# Substitutions in a minibinder against a response regulatory domain

The surface covered by the binder was formed by the target's amino terminus, two loops, and its last helix and tail. The target was a response regulatory domain-containing protein from Verrucomicrobiota, and the binder had 83 residues. Every structure and outcome described here came from computation, with no experimental measurement.

Target sequence: MTKPLALVFYENLLPGSQIINRLTDLNYRVLSFHDSYLIEDQAEREKPLVVIADLTSRKTDVCAAIKKLKENPATQHVPVLAFTSQKNVELQTAAREAGATLVASDTVILDQLPQLLEQALHLD

Starting binder: MSEEEREFERIRRLIEEGRREEAAEALRSFAEKFEREYGSDSLLAAYLALRVIRLLETGSLDFAALEWELENAKILIEIAAEQ

Computed backbone of the complex, before any changes:
């Protein structure tokens, strides 16, 4: 029996590994990686139900990667659940402008992951 | 092949043939029947089916993207039906 696939980009072990554990507990297959520039190619290849993206990155511009995903006709329909620190309002705003389906804080995504997944899967 | 699988194959063929309105109506009927048989426990699966219906009705996505979404909807519905 096939499990739904979540594609997870993160650089920070916390909360990244905790999100993976929660997704596994929710019976998702998880493919994770640490280079946000792979998001578009991996989404097109693996056809995930949802992309979860850690906006906090020292190496890459994650919002630019989200924008590319949403500008590609093959992947633009894939919902993106982005997260970062509650304090990083500028990054949260940029992610929404890049096309993220939902933007959550680290605390909220950990506490409410099932609800956020359900909400992101709705067409907004 | 289960009844759900047969219906999804029929819907896939309708989409492939460009008959998107017929596919959307078939999915809507399926989602209504599924909700009656399995109740509120199928709410996530029903929402995903309605998501694919909306995507079909807007006409903004090509066949490959719609097939991608339909396959994910099928997976969620099958999981919900086994609960």
């Amino acid at each position: 029996m096939t499990k739904p696939l979540a594609l997870v980009f993160y650089e920070n072990l916390l909360p990244g590994s905790q999100i993976i554990n929660r997704l596994t507990d929710l019976n998702y297959r998880v493919l994770s990686f640490h280079d946000s520039y792979l998001i578009e190619d991996q989404a097109e290849r693996e056809k995930p139900l949802v992309v979860i993206a850690d906006l906090t990155s020292r190496k890459t511009d994650v919002c630019a990667a989200i924008k590319k995903l949403k500008e590609n006709p093959a992947t633009q329909h894939v919902p993106v659940l982005a997260f970062t620190s509650q304090k990083n309002v500028e990054l949260q705003t940029a992610a929404r402008e890049a096309g993220a389906t939902l933007v959550a804080s680290d605390t909220v995504i950990l506490d409410q992951l099932p609800q956020l997944l359900e909400q992101a899967l709705h067409l907004d | 092949m289960s009844e759900e699988e047969r219906e999804f194959e029929r819907i896939r063929r309708l989409i492939e043939e460009g008959r998107r309105e017929e596919a959307a109506e078939a999915l809507r009927s399926f989602a209504e029947k599924f909700e009656r048989e399995y109740g509120s426990d199928s709410l996530l699966a029903a929402y995903l089916a309605l998501r694919v219906i909306r995507l079909l009705e807007t006409g903004s996505l090509d066949f490959a993207a719609l097939e991608w979404e339909l396959e994910n909807a099928k997976i969620l519905i099958e999981i919900a039906a086994e609960q």

Binder helix 3 lay against target Leu49, Pro79, Glu118, Leu121 and His122. Helix 4 ran from target His77, past Lys47 and Pro48, to Pro4. Each design was made from, and compared with, the best so far, termed the incumbent.

## 1. L55F

Binder Leu55, in helix 3, had no steady contact with the target. With phenylalanine there, predicted binding was improved, and L55F was retained. The ring only grazed target His77 and Asp124, so any benefit may have come from covering the interface's edge.

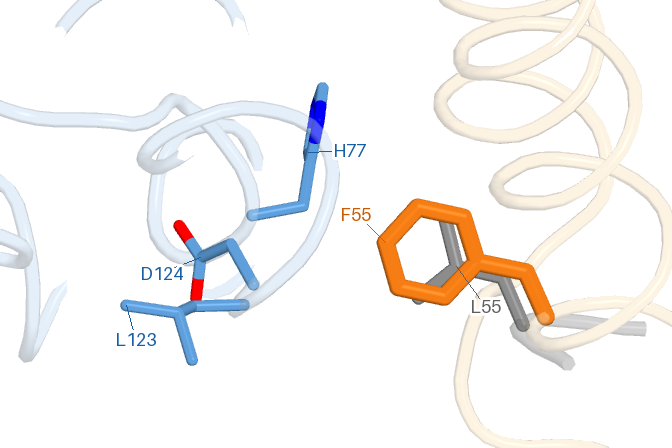
L55F near target His77 and Asp124, with the old side chain gray, the new one orange and target residues blue. Only one of the repeated predictions is pictured each time, with dashes for its possible hydrogen bonds; the text counts only contacts that most of the models share.

## 2. R54V/L61A/L76I

Binder Arg54 hydrogen-bonded to the backbone of target Asp124, Leu61 in the loop before helix 4 touched His77, and Leu76 rested on Pro4. The design fell far behind in the prediction and had no reliable placement. Lost hydrogen bonding, a shortened loop side chain or altered branching could each have contributed.

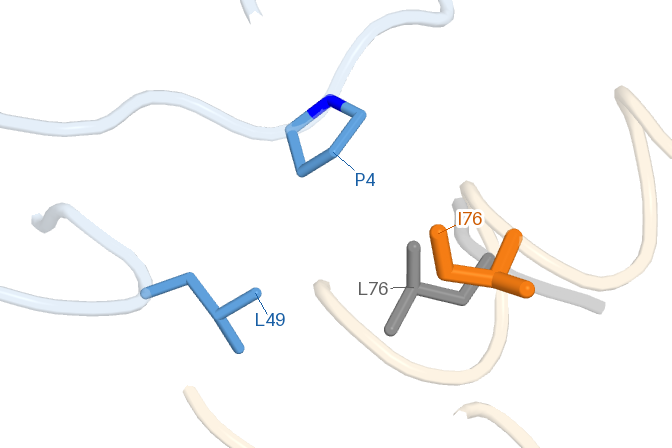
L76I, overlaid on the incumbent's pose, with target Pro4 and Leu49.

## 3. Y47I

Tyr47, in binder helix 3, lay against target Glu118 and His122. Isoleucine was expected to reduce affinity greatly, and no convincing complex emerged. This incumbent may have depended on the broad, hydroxyl-bearing ring to cover the target's last helix.

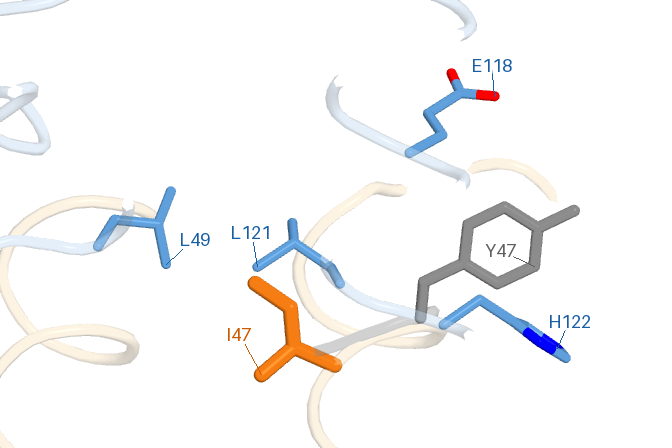
Y47I, overlaid on the incumbent's pose, with target Glu118, Leu121 and His122.

## 4. R54K/L76P

These substitutions altered binder Arg54, bonded to target Asp124, and Leu76, next to Pro4. Predicted binding was much weaker, with the docking left uncertain. Lysine preserved the charge, whereas proline probably disrupted helix 4, although their effects were not separated.

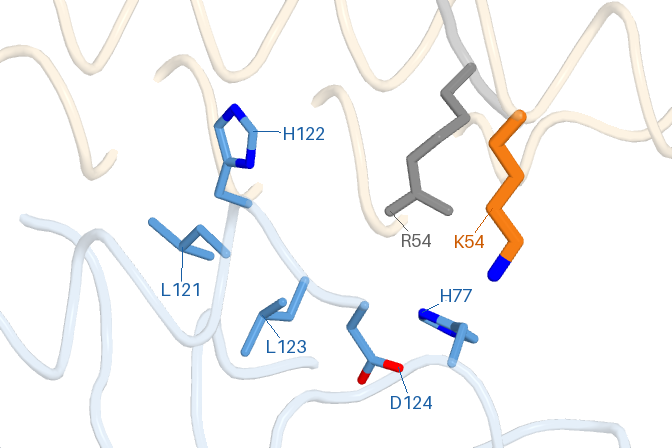
R54K, overlaid on the incumbent's pose, with target His122 and Asp124.

## 5. Y47F/I79V

Binder Tyr47 contacted target Glu118 and His122, while Ile79, late in helix 4, only brushed Thr2, Lys3 and Pro4. The pair came out far behind in the prediction, without a dependable pose. Only a hydroxyl and a methyl group had been removed, and the earlier contacts did not explain so large a loss.

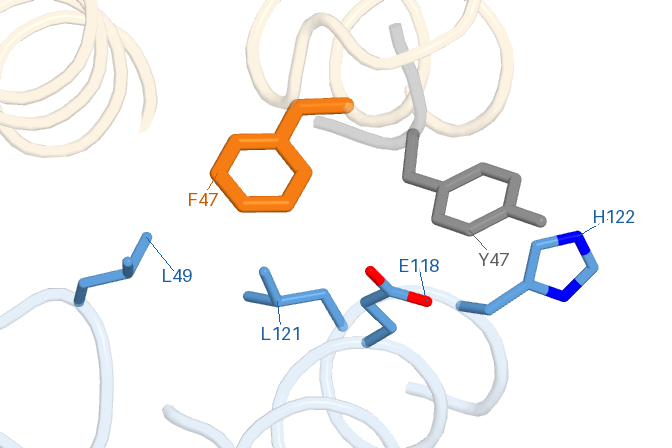
Y47F, overlaid on the incumbent's pose, with target Glu118 and His122.

## 6. R51L/R54Q/L61I

Arg51, in binder helix 3, hydrogen-bonded to the backbones of target His77 and Leu121 and lay against Pro79, Leu121 and Asp124. Binder Arg54 reached Asp124, and Leu61 touched His77. Predicted binding was sharply reduced, and the binder could not be placed with confidence. Leucine cannot reproduce arginine's bridge between loop and helix, a plausible but unisolated cause.

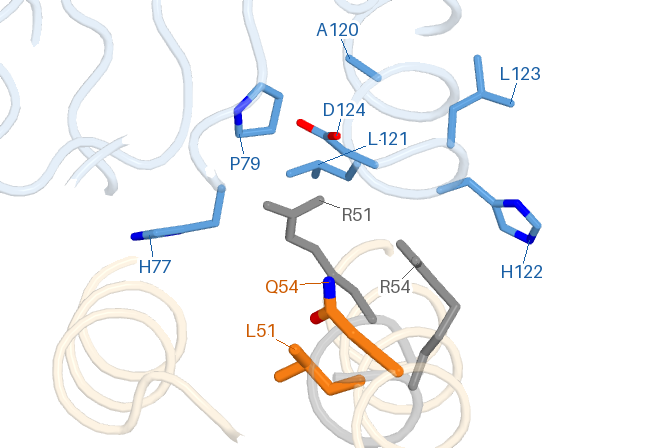
R51L and R54Q, overlaid on the incumbent's pose, with target His77, Pro79, Leu121 and Asp124.

## 7. L76D

Leu76, in binder helix 4, sat against target Pro4. Aspartate made predicted binding far weaker and left no well-defined complex. Burying a carboxylate beside the nonpolar Pro4 and Leu49 would probably cost hydration without supplying a partner for the charge.

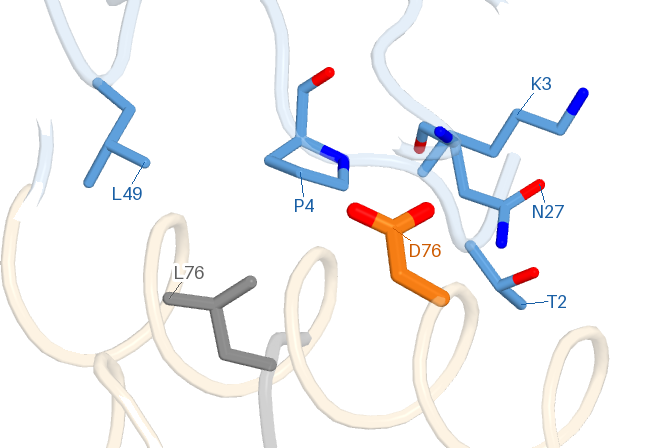
L76D, overlaid on the incumbent's pose, with target Pro4 and Leu49.

## 8. A65Y

Binder Ala65, early in helix 4, touched target His77. The tyrosine design came out far behind in the prediction, its position on the target unresolved. There was probably too little room for a large ring against this loop.

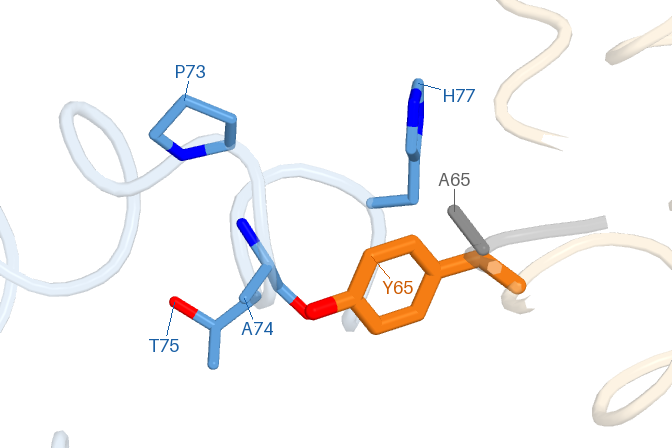
A65Y beside target Pro73, Ala74, Thr75 and His77.

## 9. L48M

Leu48, in binder helix 3, contacted target Leu49. Methionine was expected to enhance affinity substantially, and this design became the incumbent. Met48 reached both Leu49 and Leu121, while binder Arg54 gained a salt bridge to Asp124. The longer, flexible side chain probably filled the space between the target leucines more completely.

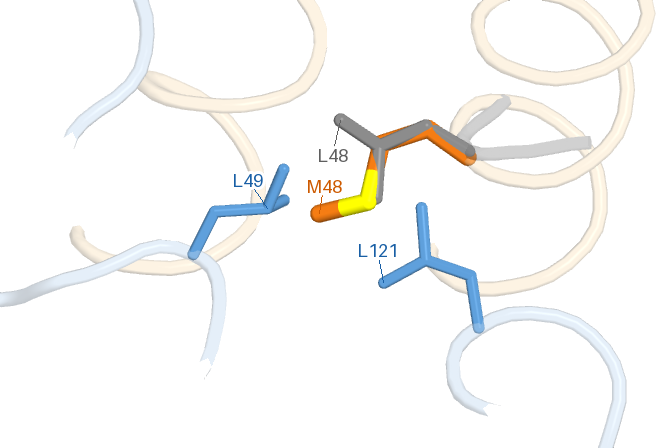
L48M with target Leu49 and Leu121.

## 10. L43R/R54V/E69L

Binder Leu43 touched target Glu118, Arg54 bonded to the His122 backbone and paired with Asp124, and Glu69 hydrogen-bonded to His77. Predicted binding was greatly reduced, and no trustworthy pose remained. Valine and leucine could not supply the polar bonds of Arg54 and Glu69, which may have outweighed any attraction between Arg43 and Glu118.

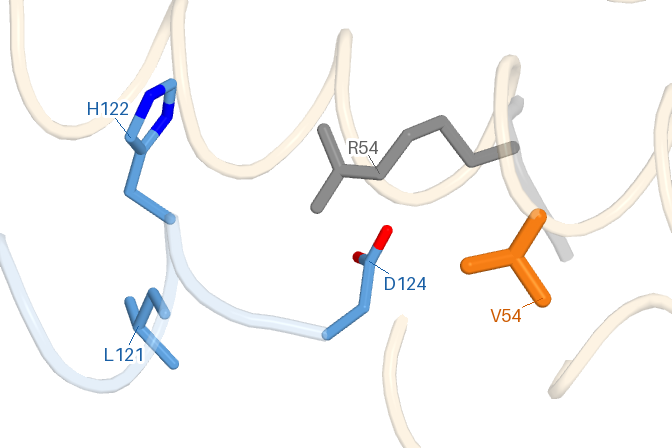
R54V, overlaid on the incumbent's pose, with target His122 and Asp124.

## 11. M48Q/A65P/I75T

Binder Met48 contacted target Leu49 and Leu121, Ala65 met His77, and Ile75 in helix 4 covered Thr2, Lys3 and Pro4. Together, the substitutions left predicted binding much weaker.

Thr75 added a hydrogen bond to Thr2 and Pro65 still touched His77, but Gln48 no longer reached Leu121. The salt bridge to Asp124 also disappeared, as did binder Asn72's bond to the Lys47 backbone. Poorer nonpolar packing and a helical proline were both plausible causes.

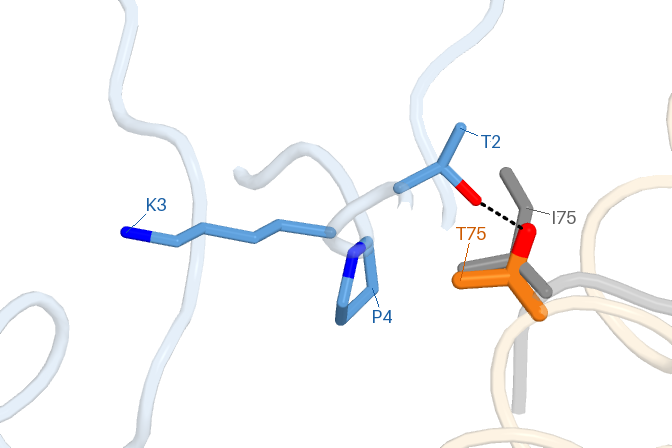
I75T with target Thr2, Lys3 and Pro4.

## 12. I75E

Binder Ile75 lay across target Thr2, Lys3 and Pro4. Glutamate alone put the design far behind in the prediction, with no credible docking. Despite the nearby lysine, this site appeared to favor nonpolar packing over a negative charge.

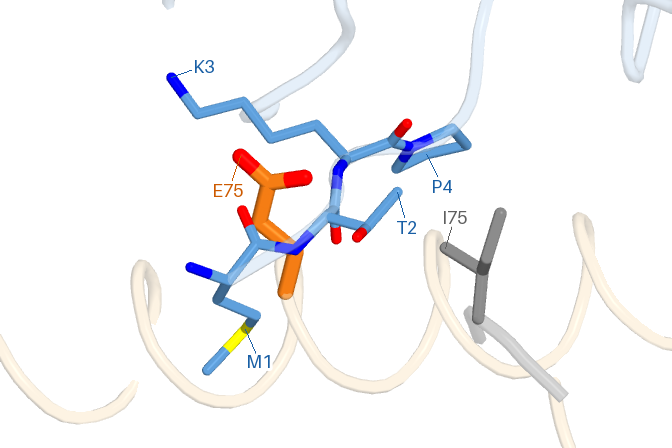
I75E, overlaid on the incumbent's pose, with target Thr2, Lys3 and Pro4.

## 13. E69N/I79V

In binder helix 4, Glu69 touched and hydrogen-bonded to target His77, while Ile79 now rested on Met1. Predicted binding was stronger, and both substitutions were carried forward.

Asn69 kept the hydrogen bond without a charge, and Val79 only skimmed Thr2 and Pro4. Binder Arg51 gained a bond to the Leu121 backbone, although Arg54 lost its salt bridge. Neither substitution could be credited alone, but the tolerance of valine here cast suspicion on Y47F in design 5.

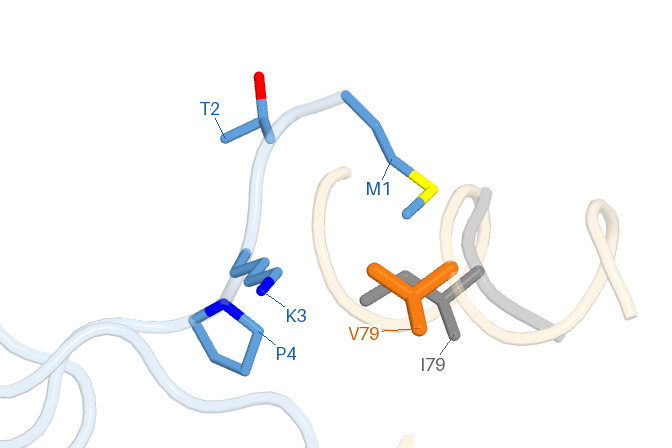
I79V with target Met1, Thr2 and Pro4.

## 14. E4A/L43R/L50K

Binder Glu4 in helix 1 and Leu50 in helix 3 had no lasting target contact, whereas Leu43 touched Glu118. The design came out ahead in the prediction and replaced the incumbent.

Arg43 kept that contact and added a salt bridge to Glu118, while Ala4 and Lys50 stayed clear of the target. The ion pair was the most visible explanation, though all three substitutions made the binder more positive. L43R now seemed an unlikely cause of the loss in design 10.

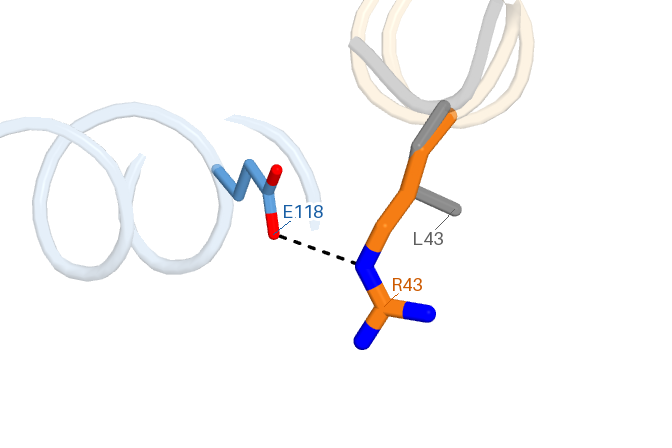
L43R with target Glu118.

## 15. L44V/M48Q/R51E

Binder Leu44 contacted target Glu118 and Leu121, and Met48 spanned Leu49 and Leu121. Arg51 bonded to the backbones of His77 and Leu123 while touching Pro79 and Leu121. The combination was expected to reduce affinity severely and yielded no reliable pose. It probably weakened the packing around Leu121, and glutamate could not replace arginine as a donor to backbone carbonyls.

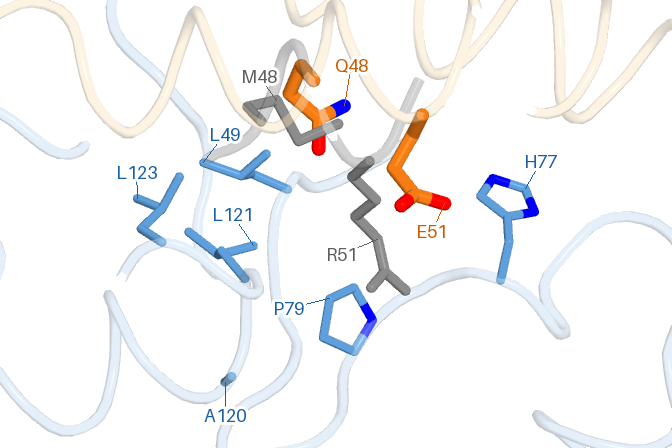
R51E and M48Q, overlaid on the incumbent's pose, with target Leu49, His77, Pro79 and Leu121.

## 16. L61T

Leu61, in the binder's loop, leaned on target His77. With threonine, predicted binding was far weaker. Thr61 made no steady contact, and backbone bonds from binder Arg51 to Leu123 and from Asn72 to Pro48 vanished. Leucine's nonpolar reach may therefore have helped to seat both helices.

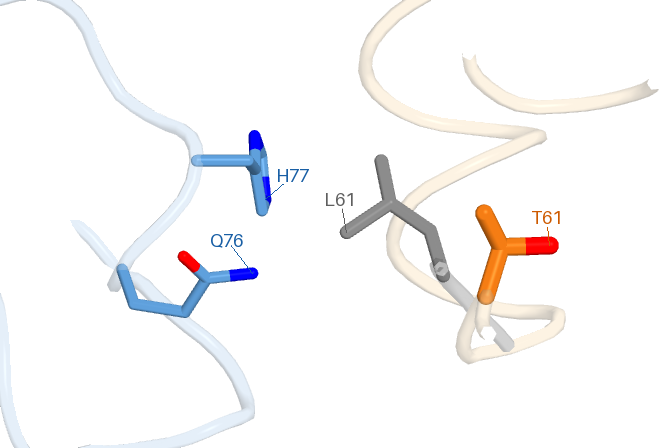
L61T near target Gln76 and His77.

## 17. Y47I/R54K/A65N

Binder Tyr47 lay against target Glu118 and His122, Arg54 was again salt-bridged to Asp124, and Ala65 touched His77. Predicted binding was essentially unchanged, and the incumbent stood.

Ile47 contacted Glu118, Leu121 and His122, while Lys54 scarcely reached Asp124. Asn65 hydrogen-bonded to His77 and the Pro73 backbone, perhaps offsetting losses elsewhere, including binder Arg51's bond to Leu123. Since Y47I alone had fared so poorly in design 3, its effect appeared to depend on the surrounding sequence.

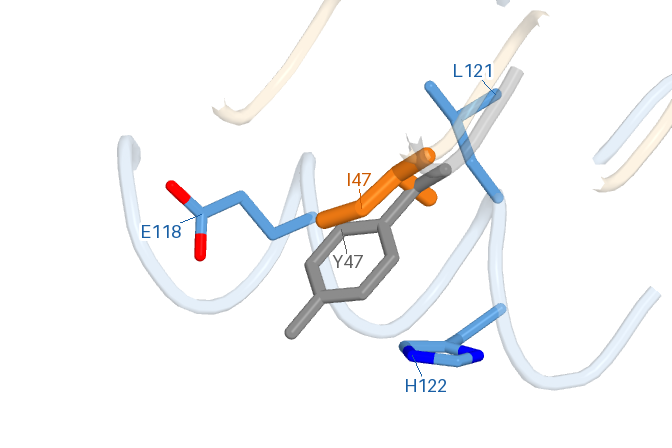
Y47I with target Glu118, Leu121 and His122.

## The final design and the target's preferences

Design 14 was the best overall. It carried E4A/L43R/L48M/L50K/L55F/E69N/I79V, had a confidently modelled interface, and came out far ahead of the starting binder in the prediction.

Final binder: MSEAEREFERIRRLIEEGRREEAAEALRSFAEKFEREYGSDSRLAAYMAKRVIRFLETGSLDFAALEWNLENAKILIEVAAEQ

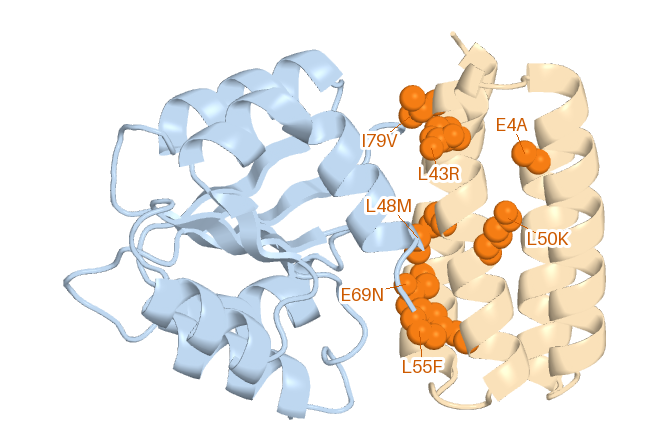
The final complex, with the target pale blue, the binder pale orange and side chains that differ from the start as orange spheres.

The predictions favored nonpolar side chains at the target's hydrophobic sites: binder Met48 between Leu49 and Leu121, Leu44 beside Leu121, and Ile75 and Leu76 over Pro4. Around target His77 they favored Leu61, Phe55, a compact residue at binder position 65 and a hydrogen-bonding one at 69. Binder Trp68 and Asn72 bonded to the backbone of target Lys47 and Pro48, but were never varied.

Along the target's last helix and tail, the favored designs paired Arg43 with Glu118 and Arg54 with Asp124, while Arg51 tied the His77 loop to the tail through backbone hydrogen bonds. These arginines were changed only in combinations, so their individual importance remained an inference. Tyrosine was the safest choice at binder position 47, although isoleucine was tolerated in one context.

The predictions argued most clearly against acidic residues at binder positions 75 and 76, a bulky ring at 65 and a short polar residue at 61. With less certainty, they also disfavored glutamine at 48, loss of Arg51 and proline within helix 4.